# A minibinder against Vulcanisaeta adenylate kinase

The target, adenylate kinase from Vulcanisaeta: MVRLLITGSPGVGKTTVAVELSKVFNAVLVDINDVIKPLLRWDPKLLTNYVIDEGKARELIAKKLSGLQSYIIDTVAINLIDRSLIDWCVVLRLNPTELMRRLLMRNWPRCKVVENVLAEVVGSSLSMAIDLFGRDKVIEVDTTGRDVQDIVKYIVNHVSSGNGVIGVVDWLDLLDTDFLVSLSREMDECQA

The starting binder, a helical design of 64 residues: MSEKDKERAKKLLLRVRLIYRFAGGSEKAQLSPYIEKLEEIIESDDADPDEVEAIREAIDEIRR

A model of the two together, with the target as the first chain:
Amino acid sequence: MVRLLITGSPGVGKTTVAVELSKVFNAVLVDINDVIKPLLRWDPKLLTNYVIDEGKARELIAKKLSGLQSYIIDTVAINLIDRSLIDWCVVLRLNPTELMRRLLMRNWPRCKVVENVLAEVVGSSLSMAIDLFGRDKVIEVDTTGRDVQDIVKYIVNHVSSGNGVIGVVDWLDLLDTDFLVSLSREMDECQA
Amino acid sequence: MSEKDKERAKKLLLRVRLIYRFAGGSEKAQLSPYIEKLEEIIESDDADPDEVEAIREAIDEIRR
Repeated sequence: MVRLLITGSPGVGKTTVAVELSKVFNAVLVDINDVIKPLLRWDPKLLTNYVIDEGKARELIAKKLSGLQSYIIDTVAINLIDRSLIDWCVVLRLNPTELMRRLLMRNWPRCKVVENVLAEVVGSSLSMAIDLFGRDKVIEVDTTGRDVQDIVKYIVNHVSSGNGVIGVVDWLDLLDTDFLVSLSREMDECQA
Repeated sequence: MSEKDKERAKKLLLRVRLIYRFAGGSEKAQLSPYIEKLEEIIESDDADPDEVEAIREAIDEIRR
């Protein structure tokens, strides 16, 4: 019996990992966007969906999950998932240089790419997971250069042992300063 | 201030500015005084290395 939330920056590979974990645990893969679809609206300025009633969205998700014994959720919108409904929050991390390469292939505006890469640099998804679920329920995973089966084995080992893990990467320490300066300047230009 | 100390202070300022950009309002308020202090240290070229290290530790505590 397992209740997993898989999160991380857009482009990190959440869905691939979630699909493989669902096979390993024989768990239902839940798409929360399907659950809350009537509450989603498109923002043409930010090129993203937003939720018009987060309280209702949380209720709909809780109702869907309450009927399931084992499930896996992959989403960036982890604020919509009540901590009582999950055993573990898995935060997938990816080297920001590699993340940038992936996001550029999506034909996103460059400013949207830079913003999401910088969010990974500072570990926004990890910080949010810790704030929402507590350090003891978070499993941080560096996915850089690893195939999905190795990532899945790592996650399964932490779930089985009952041990969370954080502090695996700090991109601000690991990345070239010139790269960080360049991204920071580009982000400033985007907000000008 | 040595070139190493100045470089350490500049790297720390870059680090905290990036964290600040993505921080919530309460965290931003906690970080702002340290950003201002680092800017003063770098501009004055009169940094105590122990002060820069103390600022780094304080920022890490805010982040947990």

The site was a largely helical surface, where target L118, A119, V122, L172, L180 and M187 formed a hydrophobic patch bordered by the acidic D170, D173 and D188. The binder laid its first helix across it, presenting L14, L18, I19 and F22 to the patch and R15 and R21 to the acids.

All structures and binding changes here came from a model's assessment of each variant, and none was measured. Each variant was made from, and compared with, the best design so far, called the baseline.

## Helix 1 on the hydrophobic patch

When introduced into this binder, L14N was predicted to impair binding severely. The leucine had rested against target L180, and with asparagine the model could not place the binder reliably. A polar amide was probably a poor partner for that hydrocarbon surface, and L14 stayed.

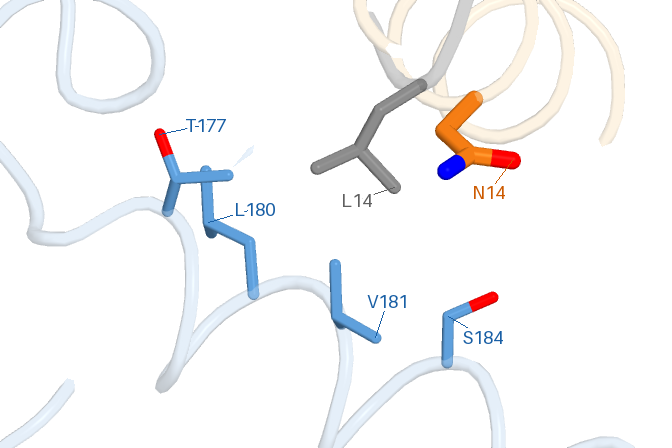
L14N, with the old side chain in gray, the new one in orange, and target T177, L180, V181 and S184 in blue. Each close-up shows one of several predicted models, with close polar atoms joined by dashes; the text counts only contacts that most of the models share.

By the model's reckoning, the variant combining R15L, L18T, F22I and R64Q was a far weaker binder than the baseline. Binder R15 had formed salt bridges with target D170 and D173 and, like L18, had leaned on target L172. The binder now shifted: L15 met target V121 and V122, T18 met V122, and I22 only grazed V122 and S124. Binder Q64 lay against target I130, whereas the arginine had sat near the like charge of target R135.

Binder E7, R8 and K11 found new contacts, while I19 and R21 lost old ones. No single mutation could be blamed, and none was kept.

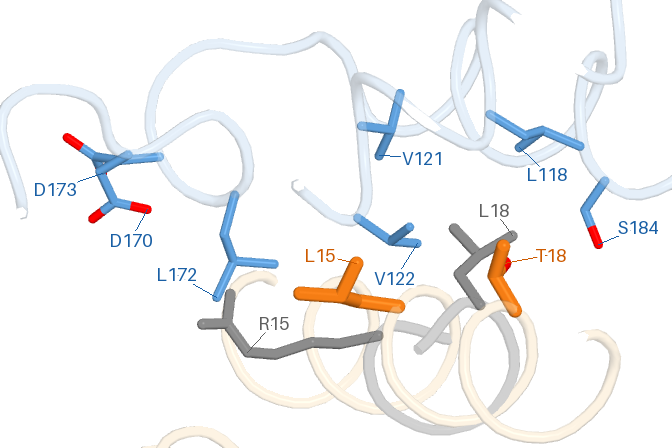
R15L and L18T, with target L118, V121, V122, D170, L172 and D173.

For K11R, the computed call was better. The lysine had only brushed target T177, but arginine hydrogen-bonded to it and to the backbone of target L172 and L175. The guanidinium group reaches farther and offers several donors, which likely let it engage this stretch at multiple points. K11R entered the baseline.

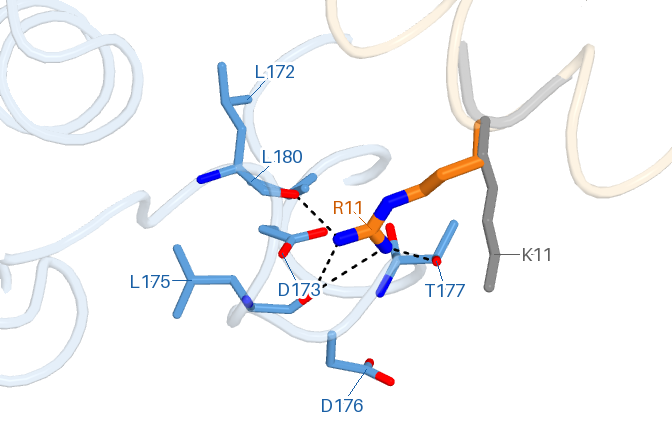
K11R beside target L172, L175 and T177.

## Around target V122 and M187

F22H, within the binding region, strongly disfavored predicted binding. Histidine lay against the same target residues as phenylalanine had, L118, A119 and V122, although binder R63 lost a hydrogen bond to target S127. The likeliest cost was burying a smaller, polar ring among side chains that could not satisfy its nitrogens. F22 was retained.

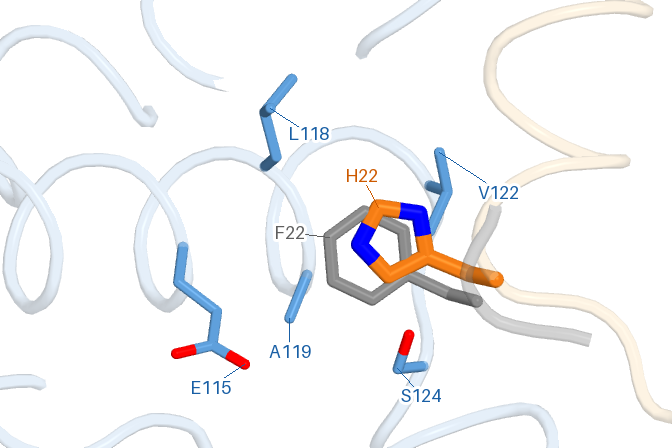
F22H among target E115, L118, A119, V122 and S124.

Introducing R63I had essentially no effect on predicted binding. From helix 3, the arginine had hydrogen-bonded to target S127 and the backbone of V122, whereas isoleucine made no lasting contact. Those bonds were apparently worth little, perhaps because water could replace them. The baseline kept R63.

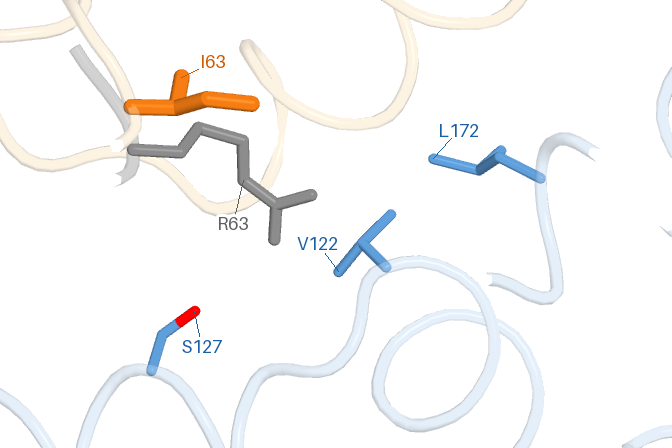
R63I with target V122, S127 and L172.

The model judged the R21Y variant a much weaker binder, and it was set aside. Tyrosine preserved the contact with target M187 and a hydrogen bond to Q191, but gave up the salt bridge to D188. Binder L18 also traded target L172 for L118. A broad, rigid ring may have disturbed the seating of the helix, so the lost charge need not have been the cause.

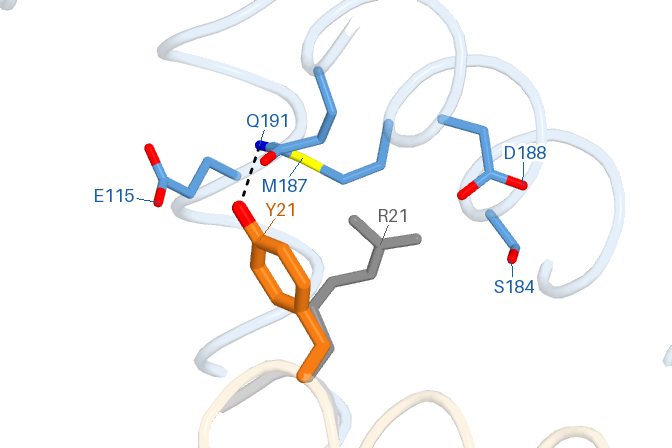
R21Y facing target S184, M187, D188 and Q191.

## The target's 172 to 177 stretch

For A9R, R11K, E27M and I42V together, the prediction was far worse. Binder positions 9, 27 and 42 had no stable contact with the target before or after. Lysine at 11 surrendered the hydrogen bonds to target L172, L175 and T177, and binder R63 lost its bond to target S127. Given the earlier K11R result, the reversal was a likely contributor, though the other mutations may have affected the fold. All four were dropped.

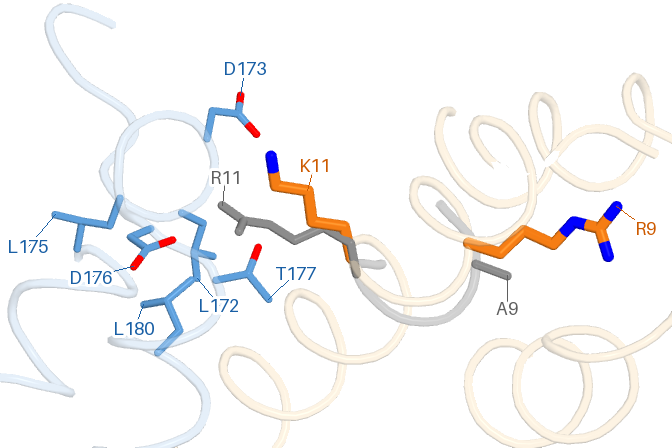
R11K and A9R, with target L172, L175 and T177.

R11P, in the binding helix, weighed heavily against binding in the model and was discarded. Proline made none of arginine's hydrogen bonds and, lacking a backbone NH, probably strained the helix as well. Binder R63 left target V122 and S127 for a salt bridge with D170, and binder R64 gained a backbone hydrogen bond with target R135, but these evidently did not compensate.

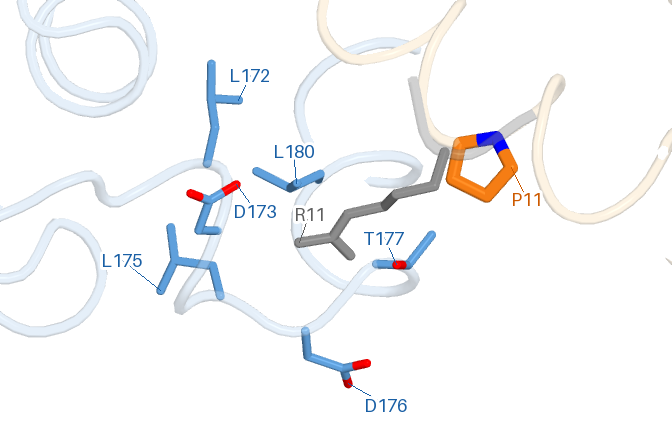
R11P beside target L172, D173, L175 and T177.

## The supporting helices

When introduced into helix 3, I59V improved predicted binding. Neither residue made steady contact with the target, but binder R56 gained salt bridges to target D170 and D173, the pair already engaged by binder R15. Removing a methyl group may have let the helices settle so that R56 could reach, an indirect effect that the contacts alone could not establish. I59V joined K11R in the baseline.

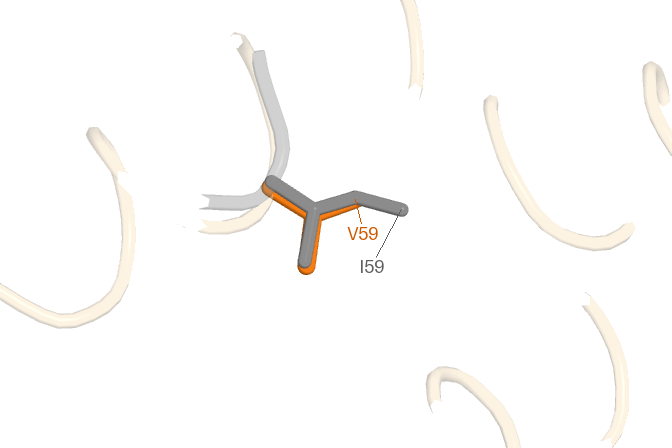
I59V in the binder, with no target residue near enough to draw.

By the model's estimate, the E43A variant was about as good a binder as the baseline. This helix 2 position did not engage the target with either side chain, so its charge seemed to matter little. The mutation was not carried forward.

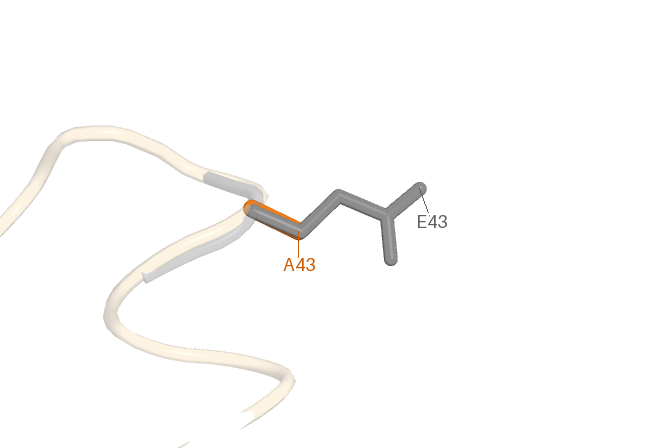
E43A, with no target residue close enough to appear.

## The central face of helix 1

The computed verdict on R11K, R15K, L18A and F22Y together was far worse, and no dependable placement of the binder emerged. The original residues had supplied the bonds around target L175, salt bridges to D170 and D173, and packing against L172, L180 and the L118 region. Lysines offer fewer hydrogen bonds, alanine covers less surface, and tyrosine adds a polar hydroxyl. Any of these might have hurt, and the baseline stood.

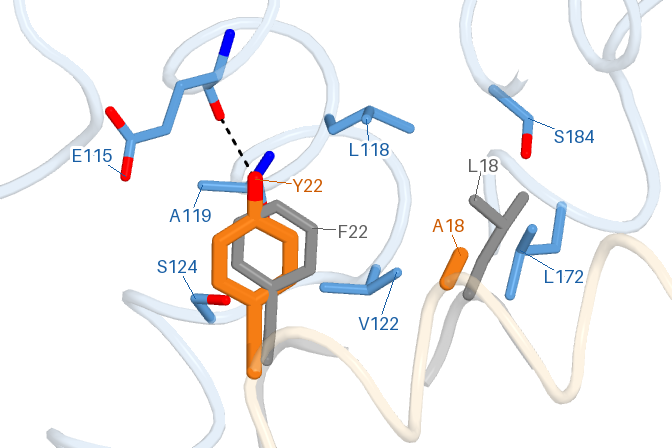
F22Y and L18A, with target L118, A119, V122, L172 and S184.

F22H, tried again on the baseline that now carried V59, once more strongly disfavored modelled binding and was rejected. The ring still touched target L118, A119 and V122, and this time no contact was lost elsewhere. That strengthened the inference that the chemistry of the ring itself mattered.

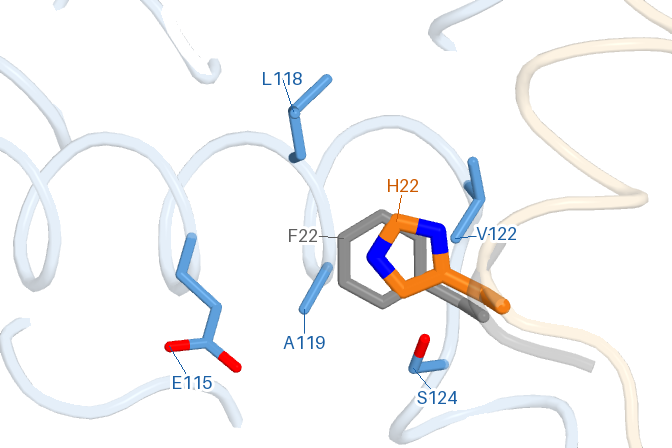
F22H against target L118, A119 and V122.

Introduced together, R11V, R15P, L18F and I19R sharply impaired predicted binding, leaving the binder without a well-defined position. The set removed both arginines that had gripped the target between D170 and T177, put proline inside the helix, enlarged residue 18, and placed a charge where binder I19 had met target L172. The effects could not be separated, and none of the mutations was kept.

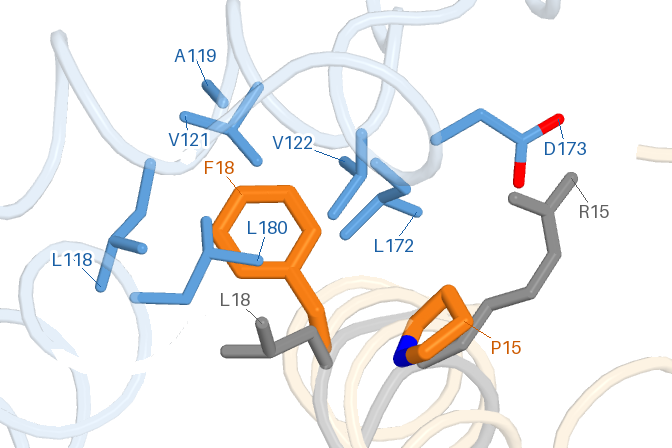
L18F and R15P, laid onto the earlier design's pose, with target L118, V122, L172, D173 and L180.

## The patch and its charged rim

The model rated the variant with L18F, R21I, R56E and R64K a far weaker binder, so the baseline was unchanged. Binder F18 added target L118 and S184 to the leucine's partners, L172 and L180, but binder I19 came off L172. Binder I21 held only target M187, E56 lost the salt bridges to target D170 and D173, and K64 made no persistent contact.

New links from binder E7 to target T177 and from binder R17 to target D188 did not make up the difference. Crowding at 18 and an acid facing the acidic pair were both plausible causes, but neither was tested alone.

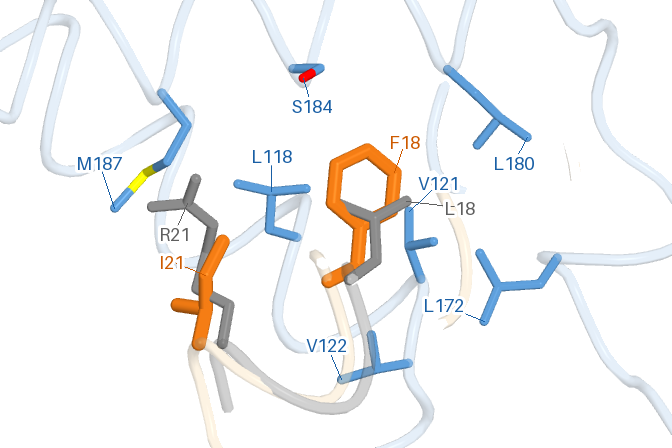
L18F and R21I, with target L118, L172, L180, S184 and M187.

For R21M, S32A, E53L and R64K together, the predicted call was better, and all four entered the baseline. Binder M21 stayed against target M187 while giving up the bonds to D188 and Q191, so those were dispensable in this setting. Binder K64 only skimmed target R135, possibly easing the repulsion felt by arginine. Binder A32 and L53, like their predecessors, had no regular target contact and may have acted through the fold. The gain could be credited only to the set.

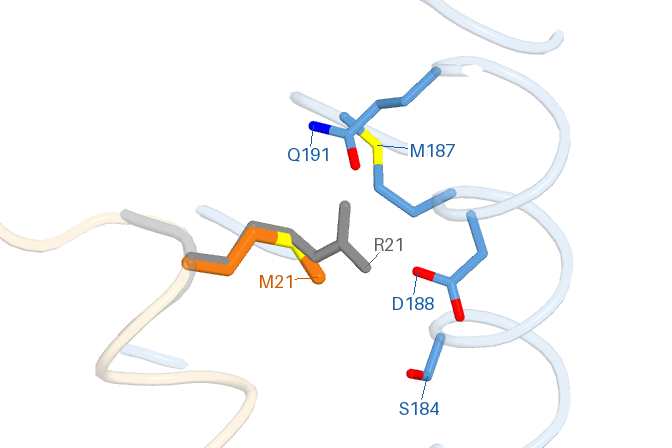
R21M facing target S184, M187, D188 and Q191.

K4A, near the start of helix 1, had a neutral influence on predicted binding. Neither lysine nor alanine engaged the target there, which fitted the result, and K4 stayed.

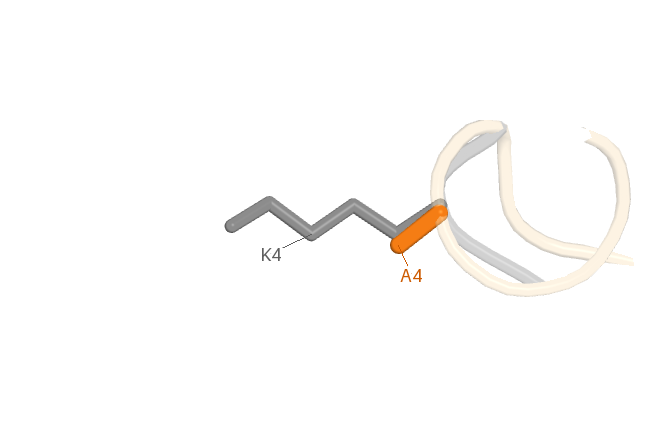
K4A, with no target residue within drawing range.

## The interface as a whole

The best design carried K11R, R21M, S32A, E53L, I59V and R64K. It was predicted to bind far better than the starting design, with a confidently modelled interface.

Its sequence: MSEKDKERAKRLLLRVRLIYMFAGGSEKAQLAPYIEKLEEIIESDDADPDEVLAIREAVDEIRK

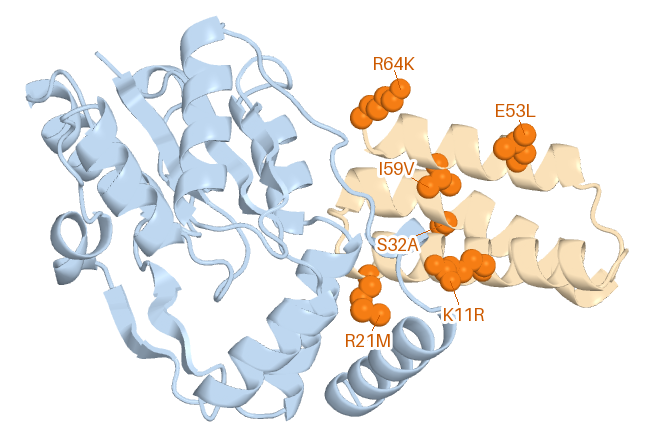
The final complex, with the target in pale blue, the binder in pale orange, and side chains that differ from the start as orange spheres.

The predictions favored a hydrophobic face on binder helix 1: L14 against target L180, L18 and I19 against target L172, and F22 against target L118, A119 and V122. Polar replacements at 14 and 22 were very costly, even when histidine at 22 kept the same neighbors. Binder position 21 appeared to suit a long, flexible side chain lying on target M187, with no strict need for a charge, while tyrosine fared badly.

Around that face, the model preferred arginine to lysine at binder position 11, where it reached target T177 and the backbone of L172 and L175. The favored designs also set binder R15 and R56 against target D170 and D173, with valine at binder 59 apparently helping R56 into place, although neither arginine was mutated alone. Binder positions 4, 43 and 63 tolerated the substitutions tried. On these predictions, the things to avoid were proline in the binding helix, polar groups at 14 or 22, and replacing several of the main contact residues at once.